User: The target is the addiction module antidote protein of the HigA family, from bacteria.

Target sequence: MVEQLHPIHPGEILLEEFLKPLKISQYRLAKDITVPARRINEIVHGTRAVTPDTALRLSKYFGLSERYWLNIQTHYDLDVEKARLKDRLDQEVRVYLFPNSGQQPQMVREAKADFVDKTRVGTFAEPTKNES

Starting binder: MKKEELKEAIYEFLKKKHGKYAEQQYEAMEDLSVKDIISIARLYSKLGSDDGKELAEEIEKALKEQ

Co-folded model of the target and the binder:
Amino acid sequence: MVEQLHPIHPGEILLEEFLKPLKISQYRLAKDITVPARRINEIVHGTRAVTPDTALRLSKYFGLSERYWLNIQTHYDLDVEKARLKDRLDQEVRVYLFPNSGQQPQMVREAKADFVDKTRVGTFAEPTKNES
Amino acid sequence: MKKEELKEAIYEFLKKKHGKYAEQQYEAMEDLSVKDIISIARLYSKLGSDDGKELAEEIEKALKEQ
């Protein structure tokens, strides 16, 4: 059976795929991007998330997109939460049924459109307002 | 063609080096621009291993075909 199925924290990727191969210590990284060394240590040990502030600093330091570290963090957060939820998402959350969707979700509309509403004729049309 | 080919080349490199980390890094490149993908590839080519040199060659070839 596959042994590893758990999401890998961004800090492990930072350590193993960036710092170690480039021979950059955590202390040197923290100094070079002007953050407390404890922040880097906590990220590497998986106890602190990469926030936007840290992502901007890391991305500038390594010459990468500011999205790179946030994408890793977001995928990690989602994978962790999916593992915690297991089947509960399907059991506890309803799917919004768009008006007029019939059996085919992509016919959802914009629905109303079909209607451009001309006026709610006198049926009991609930005033599907457009939200605003 | 070129962006996705670069992403696949980086993915194959990461699988050879540390397969454990390849998938999450590949997913992180989903919405990045070609320029960003090139920056990632160049960073990895600086690792100095034979695999990193091979990746750099593949990337430079892909860039010339642009």
């Amino acid at each position: 059976m596959v042994e590893q199925l758990h999401p890998i924290h961004p800090g492990e990727i930072l350590l193993e795929e960036f710092l170690k191969p480039l021979k950059i210590s955590q202390y040197r990284l923290a100094k070079d991007i002007t953050v407390p060394a404890r922040r880097i240590n906590e990220i590497v040990h998986g106890t602190r998330a990469v926030t936007p502030d840290t992502a901007l600093r890391l991305s500038k330091y390594f010459g990468l997109s500011e999205r790179y570290w946030l994408n890793i963090q977001t995928h990690y957060d989602l994978d962790v939460e999916k593992a915690r939820l297991k089947d509960r998402l399907d059991q506890e959350v309803r799917v919004y049924l768009f008006p007029n969707s019939g059996q085919q979700p992509q016919m959802v509309r914009e629905a109303k459109a079909d209607f451009v509403d001309k006026t709610r004729v006198g049926t009991f049309a609930e005033p599907t307002k457009n939200e605003s | 063609m070129k962006k996705e080919e670069l992403k696949e080349a980086i993915y194959e490199f990461l699988k050879k080096k540390h397969g454990k980390y390849a998938e999450q890094q590949y997913e992180a490149m989903e919405d990045l621009s070609v320029k960003d993908i090139i920056s990632i590839a160049r960073l990895y080519s600086k690792l100095g291993s034979d695999d990193g040199k091979e990746l750099a060659e593949e990337i430079e070839k892909a860039l010339k075909e642009q």

Model: All the structures and binding effects discussed here come from computation, and none has been measured.

User: Round one is Q25→K in the binder. What happens?

Model: Q25, in helix 2, rests against the target's I13 and hydrogen-bonds to its E17 and Y68. The mutation is predicted to bind worse, so the starting design remains the template. No reliable bound arrangement emerges. Lysine, longer and unable to accept hydrogen bonds, may be a poor substitute for the amide.

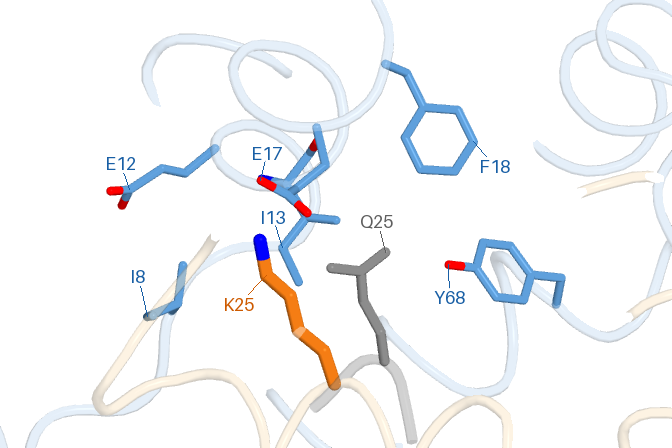
Q25→K near the target's I13, E17 and Y68, with the old side chain gray, the new one orange and target residues blue. Throughout, dashed lines are the polar contacts of just the one model drawn; the text follows the consensus of the predictions, so the two can differ.

User: What about H18→N + Q25→F + E27→L + L43→R?

Model: Besides Q25, this replaces H18, which hydrogen-bonds to the target's E17, and E27 and L43, which touch its H75 and its F18 and L64, respectively. Predicted affinity decreases, and the binder's placement becomes uncertain. A charged arginine on that hydrophobic patch is one plausible cause, but the mutations cannot be separated.

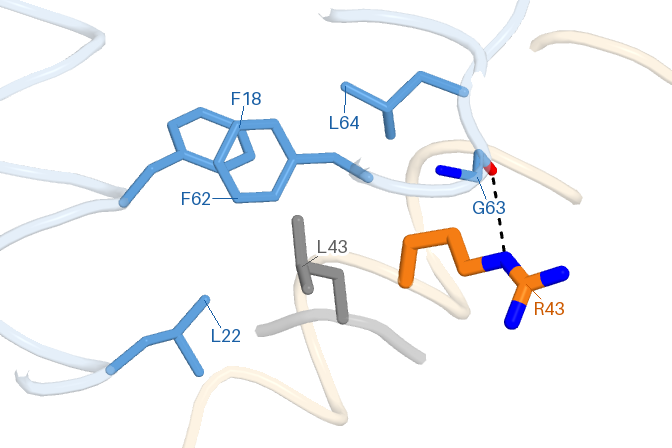
L43→R beside the target's F18, L22 and L64.

User: And Q24→M alone?

Model: Q24, in helix 2, lies against the target's I8 and I13 and hydrogen-bonds to the I8 backbone. Methionine is computed to be unfavorable and is dropped. There is no trustworthy complex to inspect, but it may give up the hydrogen bond while still demanding as much room.

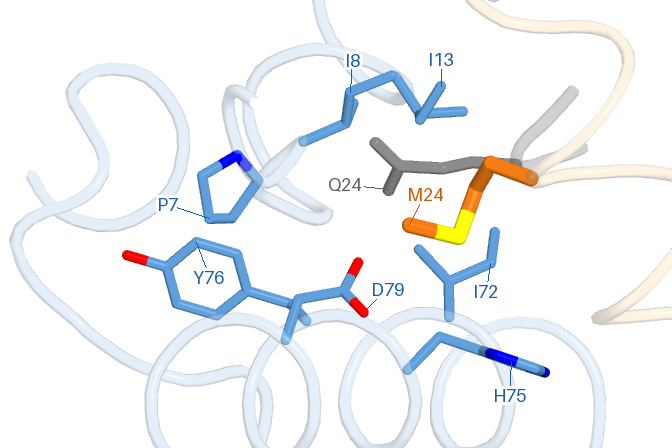
Q24→M with the target's P7, I8 and I13.

User: How does K20→L + Q24→I + D36→T + L47→F fare?

Model: Along with Q24, this changes K20, which touches the target's I8 and forms a salt bridge with its E12. In helix 3, D36 meets the target's S65 and L47 its L22. The set is expected to hurt, and the template stays. Docking is unresolved, so losing the salt bridge and crowding position 24 are only possible explanations.

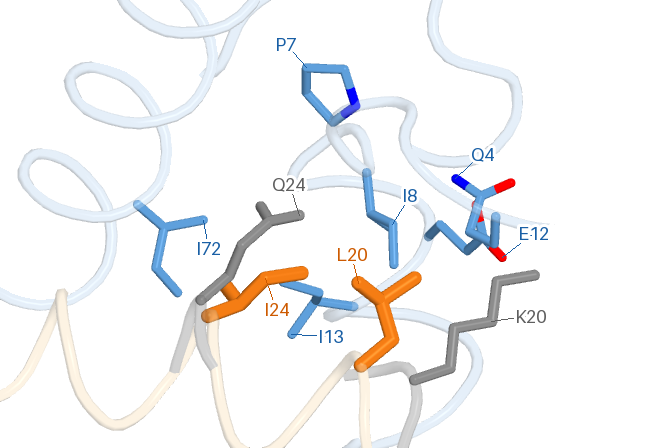
Q24→I and K20→L near the target's I8, E12 and I13.

User: What does Q24→A do?

Model: It trims away the amide that bonds to the target's I8 backbone. This design is predicted to bind better and becomes the template. Alanine still touches I8 and I13. Elsewhere, the binder's Y21 reaches the target's I13, the E30 backbone hydrogen-bonds to N71, and L32 gains S65. A small side chain probably lets helix 2 settle more snugly, outweighing the lost bond.

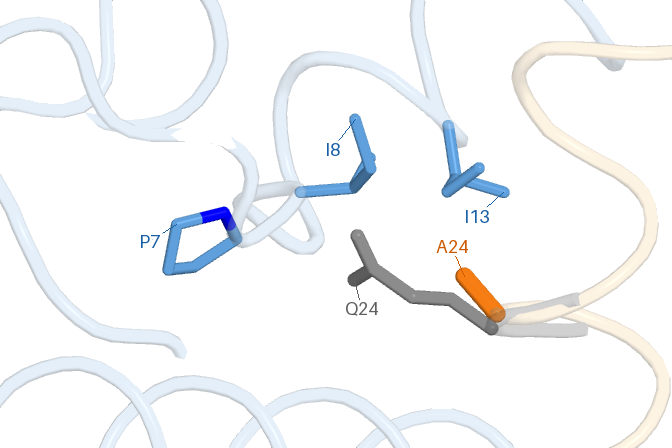
Q24→A beside the target's P7, I8 and I13.

User: Next is L32→V.

Model: L32 sits in the loop between helices 2 and 3, against the target's S65 and R67. With valine, predicted affinity decreases, so leucine stays. The model cannot place this variant with assurance. A shorter side chain that branches near the backbone may not reach the same surface.

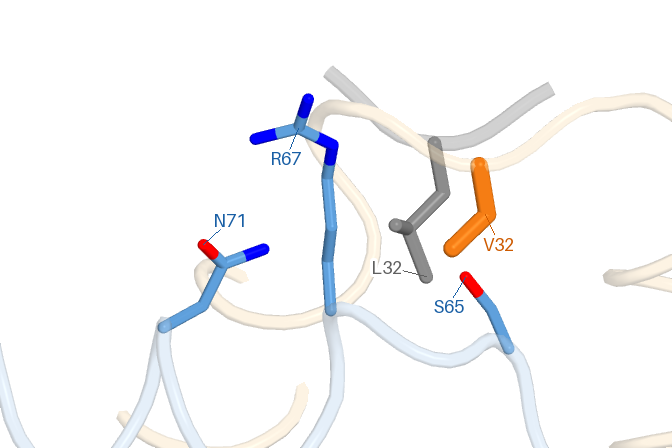
L32→V near the target's S65, R67 and N71.

User: What comes of K17→R + E27→H + D31→V + I40→V?

Model: In the template, the binder's K17 forms a salt bridge with the target's E17, E27 touches H75, the D31 backbone bonds to R67, and I40 covers L64 and Y68. The combination is computed to be strongly unfavorable and is discarded. No dependable binding mode appears. Valine might disturb the loop or thin the packing at position 40, but neither is isolated.

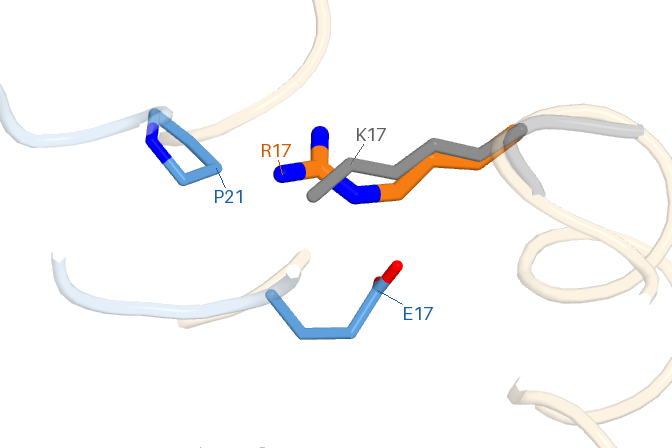
K17→R near the target's E17 and P21.

User: And E27→Q by itself?

Model: E27, in helix 2, leans on the target's H75. The mutation is expected to help, and the template takes it. Glutamine keeps that contact, so the contacts alone do not explain the gain. In the starting design E27 lies near the target's D79, and a neutral side chain of similar shape may relieve repulsion there.

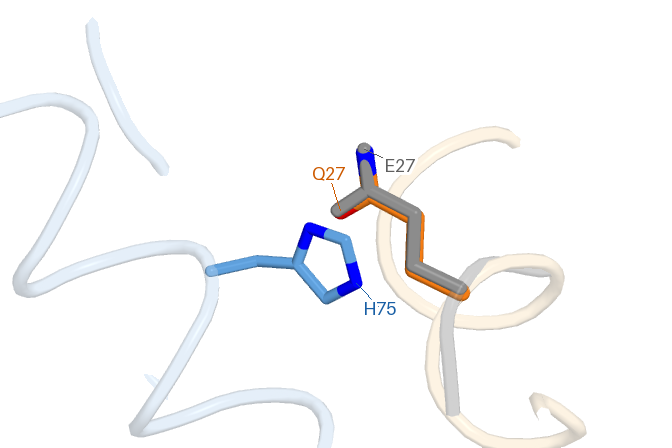
E27→Q next to the target's H75.

User: What about E4→Y + A24→E?

Model: The binder's E4 has no lasting contact with the target, while A24 now touches the target's I13. The pair is predicted to bind worse and is not kept. Y4 stays off the interface, and E24 meets I8 instead. The D31 backbone gains a bond to the target's R67, but Q25 loses I13. A larger, charged residue between isoleucines is the likelier cause, though it is not tested alone.

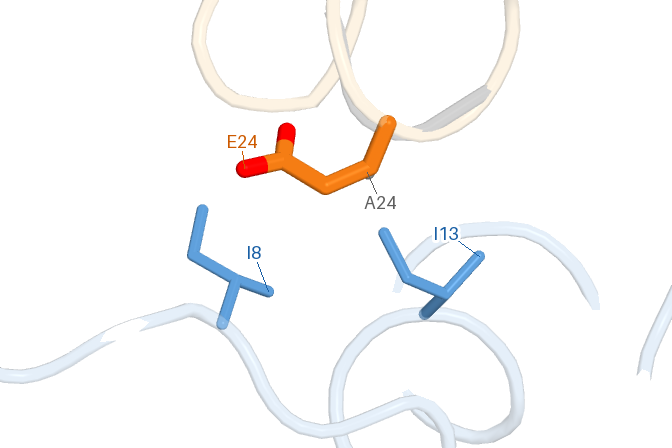
A24→E beside the target's I8 and I13.

User: How about E23→K + M29→F + E30→D + I40→V?

Model: E23 makes no regular contact and M29 only grazes the target's N71. E30 hydrogen-bonds to N71 through its backbone and also to H75, and I40 lies on L64 and Y68. Predicted affinity decreases sharply, leaving the template unchanged. K23 and F29 add no contacts, and D30 preserves the bonds and packs against H75. However, V40 loses L64, and the binder's K17 loses its salt bridge. Those losses may account for the drop.

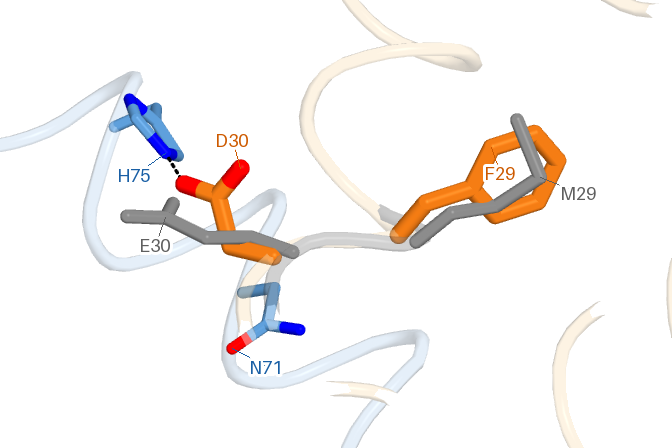
E30→D and M29→F near the target's N71 and H75.

User: Does D36→E matter?

Model: D36, in helix 3, touches the target's S65. Predicted affinity is essentially unchanged, and the template keeps aspartate. The longer glutamate adds a hydrogen bond to S65 and a salt bridge with R67, while the binder's K20 picks up the target's I8. The new polar contacts may only repay the cost of displacing water.

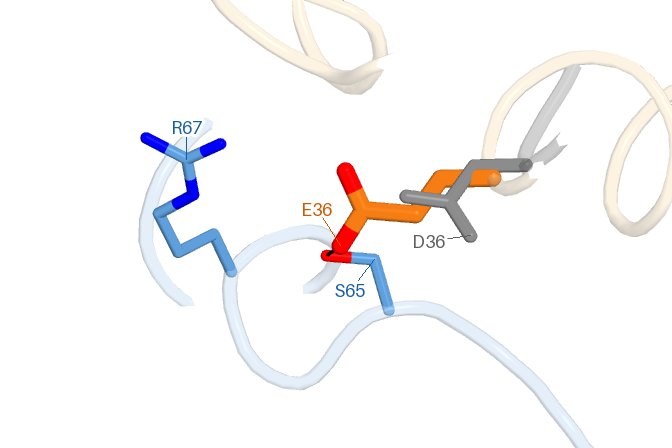
D36→E with the target's S65 and R67.

User: What happens with E4→R + E23→S + Y26→E + L32→S?

Model: E4 and E23 do not consistently meet the target, but Y26 rests on its F124 and L32 on its S65 and R67. This variant is predicted to bind much worse and is set aside. Its position on the target is unclear. Replacing the hydrophobic side chains at 26 and 32 with polar ones plausibly removes useful packing.

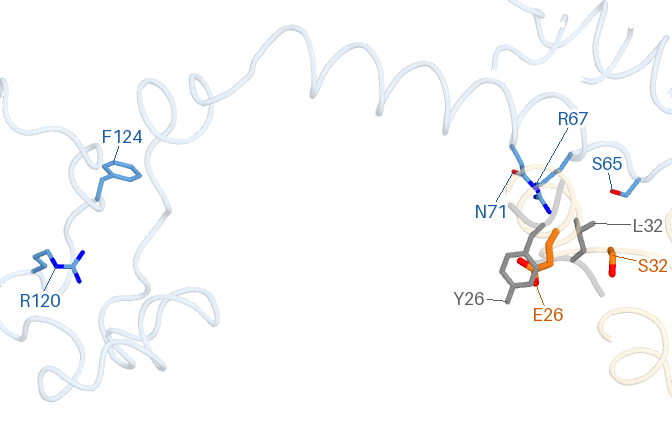
L32→S and Y26→E with the target's S65, R67 and F124.

User: And L32→Y?

Model: This puts an aromatic ring where leucine meets the target's S65 and R67. It is expected to hurt considerably, so L32 remains. Tyrosine keeps S65 but loses R67. Although Q25 gains a hydrogen bond to the target's Y68, A24 leaves I13 and the E30 backbone releases N71. Taken with valine, this suggests the site needs leucine's particular shape.

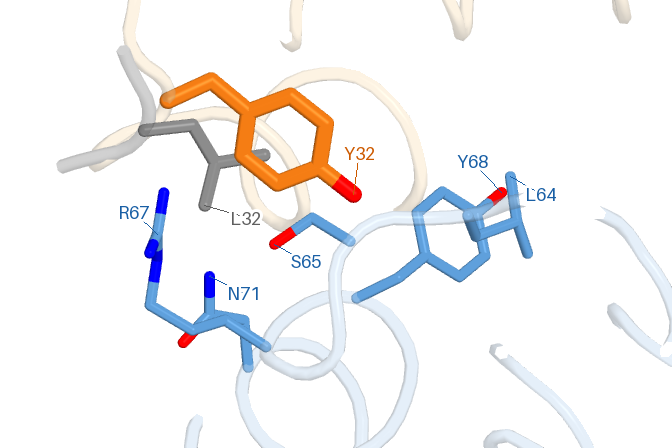
L32→Y among the target's S65, R67, Y68 and N71.

User: What about K20→A + E23→D + E30→D + L32→H?

Model: E23 has no stable partner, but K20 pairs with the target's E12, E30 bonds to N71 and H75, and L32 contacts S65 and R67. The computed effect is highly unfavorable, and nothing carries forward. The binder shifts: A20 and D30 only brush the target, and H32 disengages. Q25 gains hydrogen bonds and K35 reaches the target's L64, but K17, A24 and L43 lose contacts. Removing several anchors together probably unseats it.

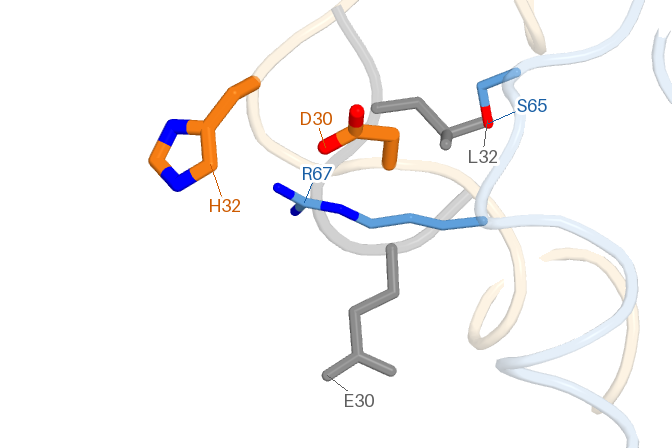
E30→D and L32→H near the target's S65 and R67.

User: How does G19→P + L47→I do?

Model: G19, at the start of helix 2, is not in regular contact, and L47 touches the target's L22. Predicted affinity increases, and both mutations enter the template. I47 spreads across the target's F18, P21 and L22, while P19 stays off the interface. Broader hydrophobic packing may be responsible, or proline may stiffen the start of the helix.

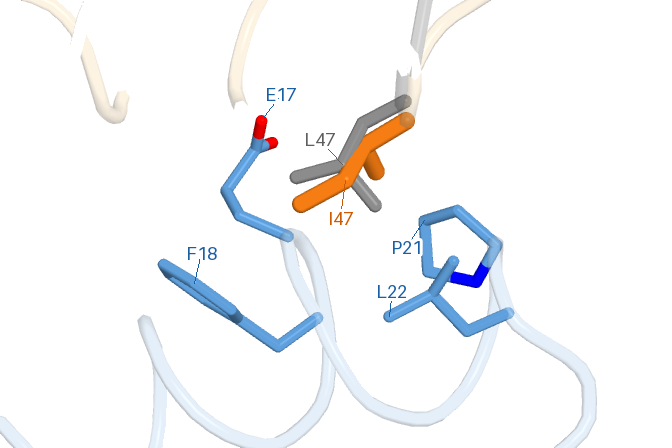
L47→I against the target's F18, P21 and L22.

User: Now K17→R + E23→K + A28→G + D36→E?

Model: The binder's K17 pairs with the target's E17, E23 has no steady partner, and D36 touches S65. A28 rests on the target's Y68 and I72, with its backbone bonded to N71. The set is computed to be favorable and becomes the template.

R17 keeps the salt bridge, K23 remains free, G28 retains only the backbone bond, and E36 adds a hydrogen bond to S65. Q25 bonds to the target's Y68, Y44 switches its bond from Y68 to E17, and E30 packs against H75. A24 loses I13, and Q25 stops packing on E17. The gain may reflect this rearrangement, but no single mutation can be credited, and D36→E alone makes no predicted difference.

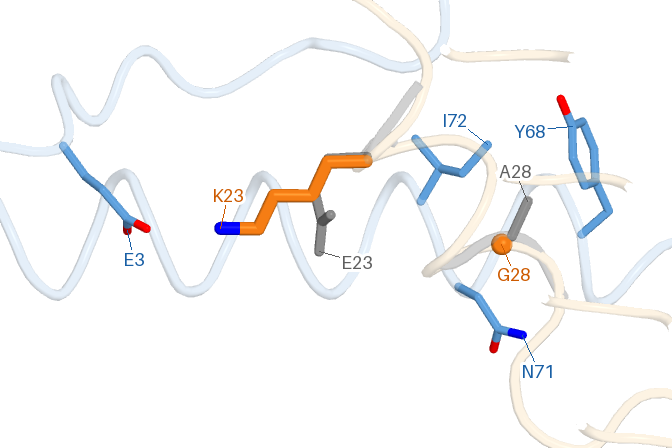
A28→G and E23→K with the target's E3, Y68, N71 and I72.

User: What does I10→L do?

Model: The binder's I10 lies in helix 1, away from the target. The variant is predicted to bind about equally well, so isoleucine stays. Leucine makes no contact either, and such a conservative swap probably leaves the fold undisturbed.

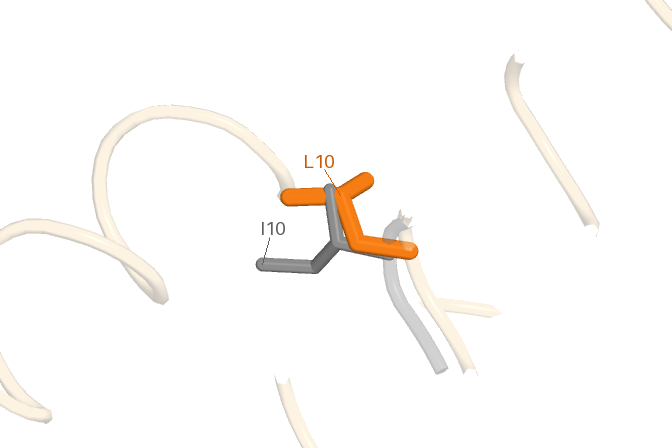
I10→L, with no target residue near enough to be drawn.

User: And Y44→F + K46→F + S49→K + L63→E?

Model: Y44, in helix 3, hydrogen-bonds to the target's E17, and the others have no persistent contacts. This design is predicted to bind better and becomes the template. F44 now lies on the target's F18 and F46 on its L22, and Q25 packs against E17 again. K49 and E63 stay clear. Fuller coverage of the hydrophobic patch is the likely reason, though the individual contributions are unknown.

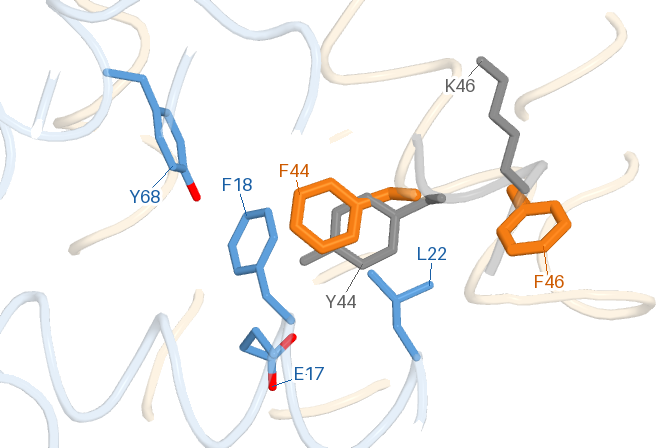
Y44→F and K46→F with the target's E17, F18, L22 and Y68.

User: Which design is best overall, and what does this target want?

Model: That latest template is the best. It is predicted to bind far better than the starting design, with a confidently modelled interface.

Final binder: MKKEELKEAIYEFLKKRHPKYAKAQYQGMEDLSVKEIISIARLFSFIGKDDGKELAEEIEKAEKEQ

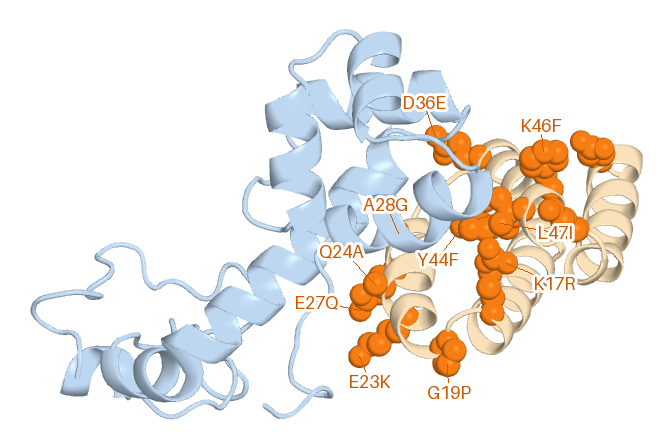
The whole final complex, with the target pale blue, the binder pale orange and side chains that differ from the start as orange spheres.

The predictions favor hydrophobic side chains on helix 3, with I40, L43, F44, F46 and I47 covering the target's F18, P21, L22, L64 and Y68. Facing the target's acidic E12 and E17, they favor positive charges and hydrogen-bond donors: R17, H18, K20 and Y21, whose ring also packs widely. Helix 2 does best with a small alanine at 24, against the target's I8, and neutral glutamines at 25 and 27, meeting its Y68 and H75. The backbone of binder residues 28, 30 and 31 bonds to the target's N71 and R67, and leucine is preferred at 32, against S65 and R67. Either acidic residue serves at 36.

The predictions argue against larger residues at 24, lysine at 25, and valine or tyrosine at 32. Arginine at 43, valine at 40 and removal of K20 also look risky, although they appear only alongside other mutations.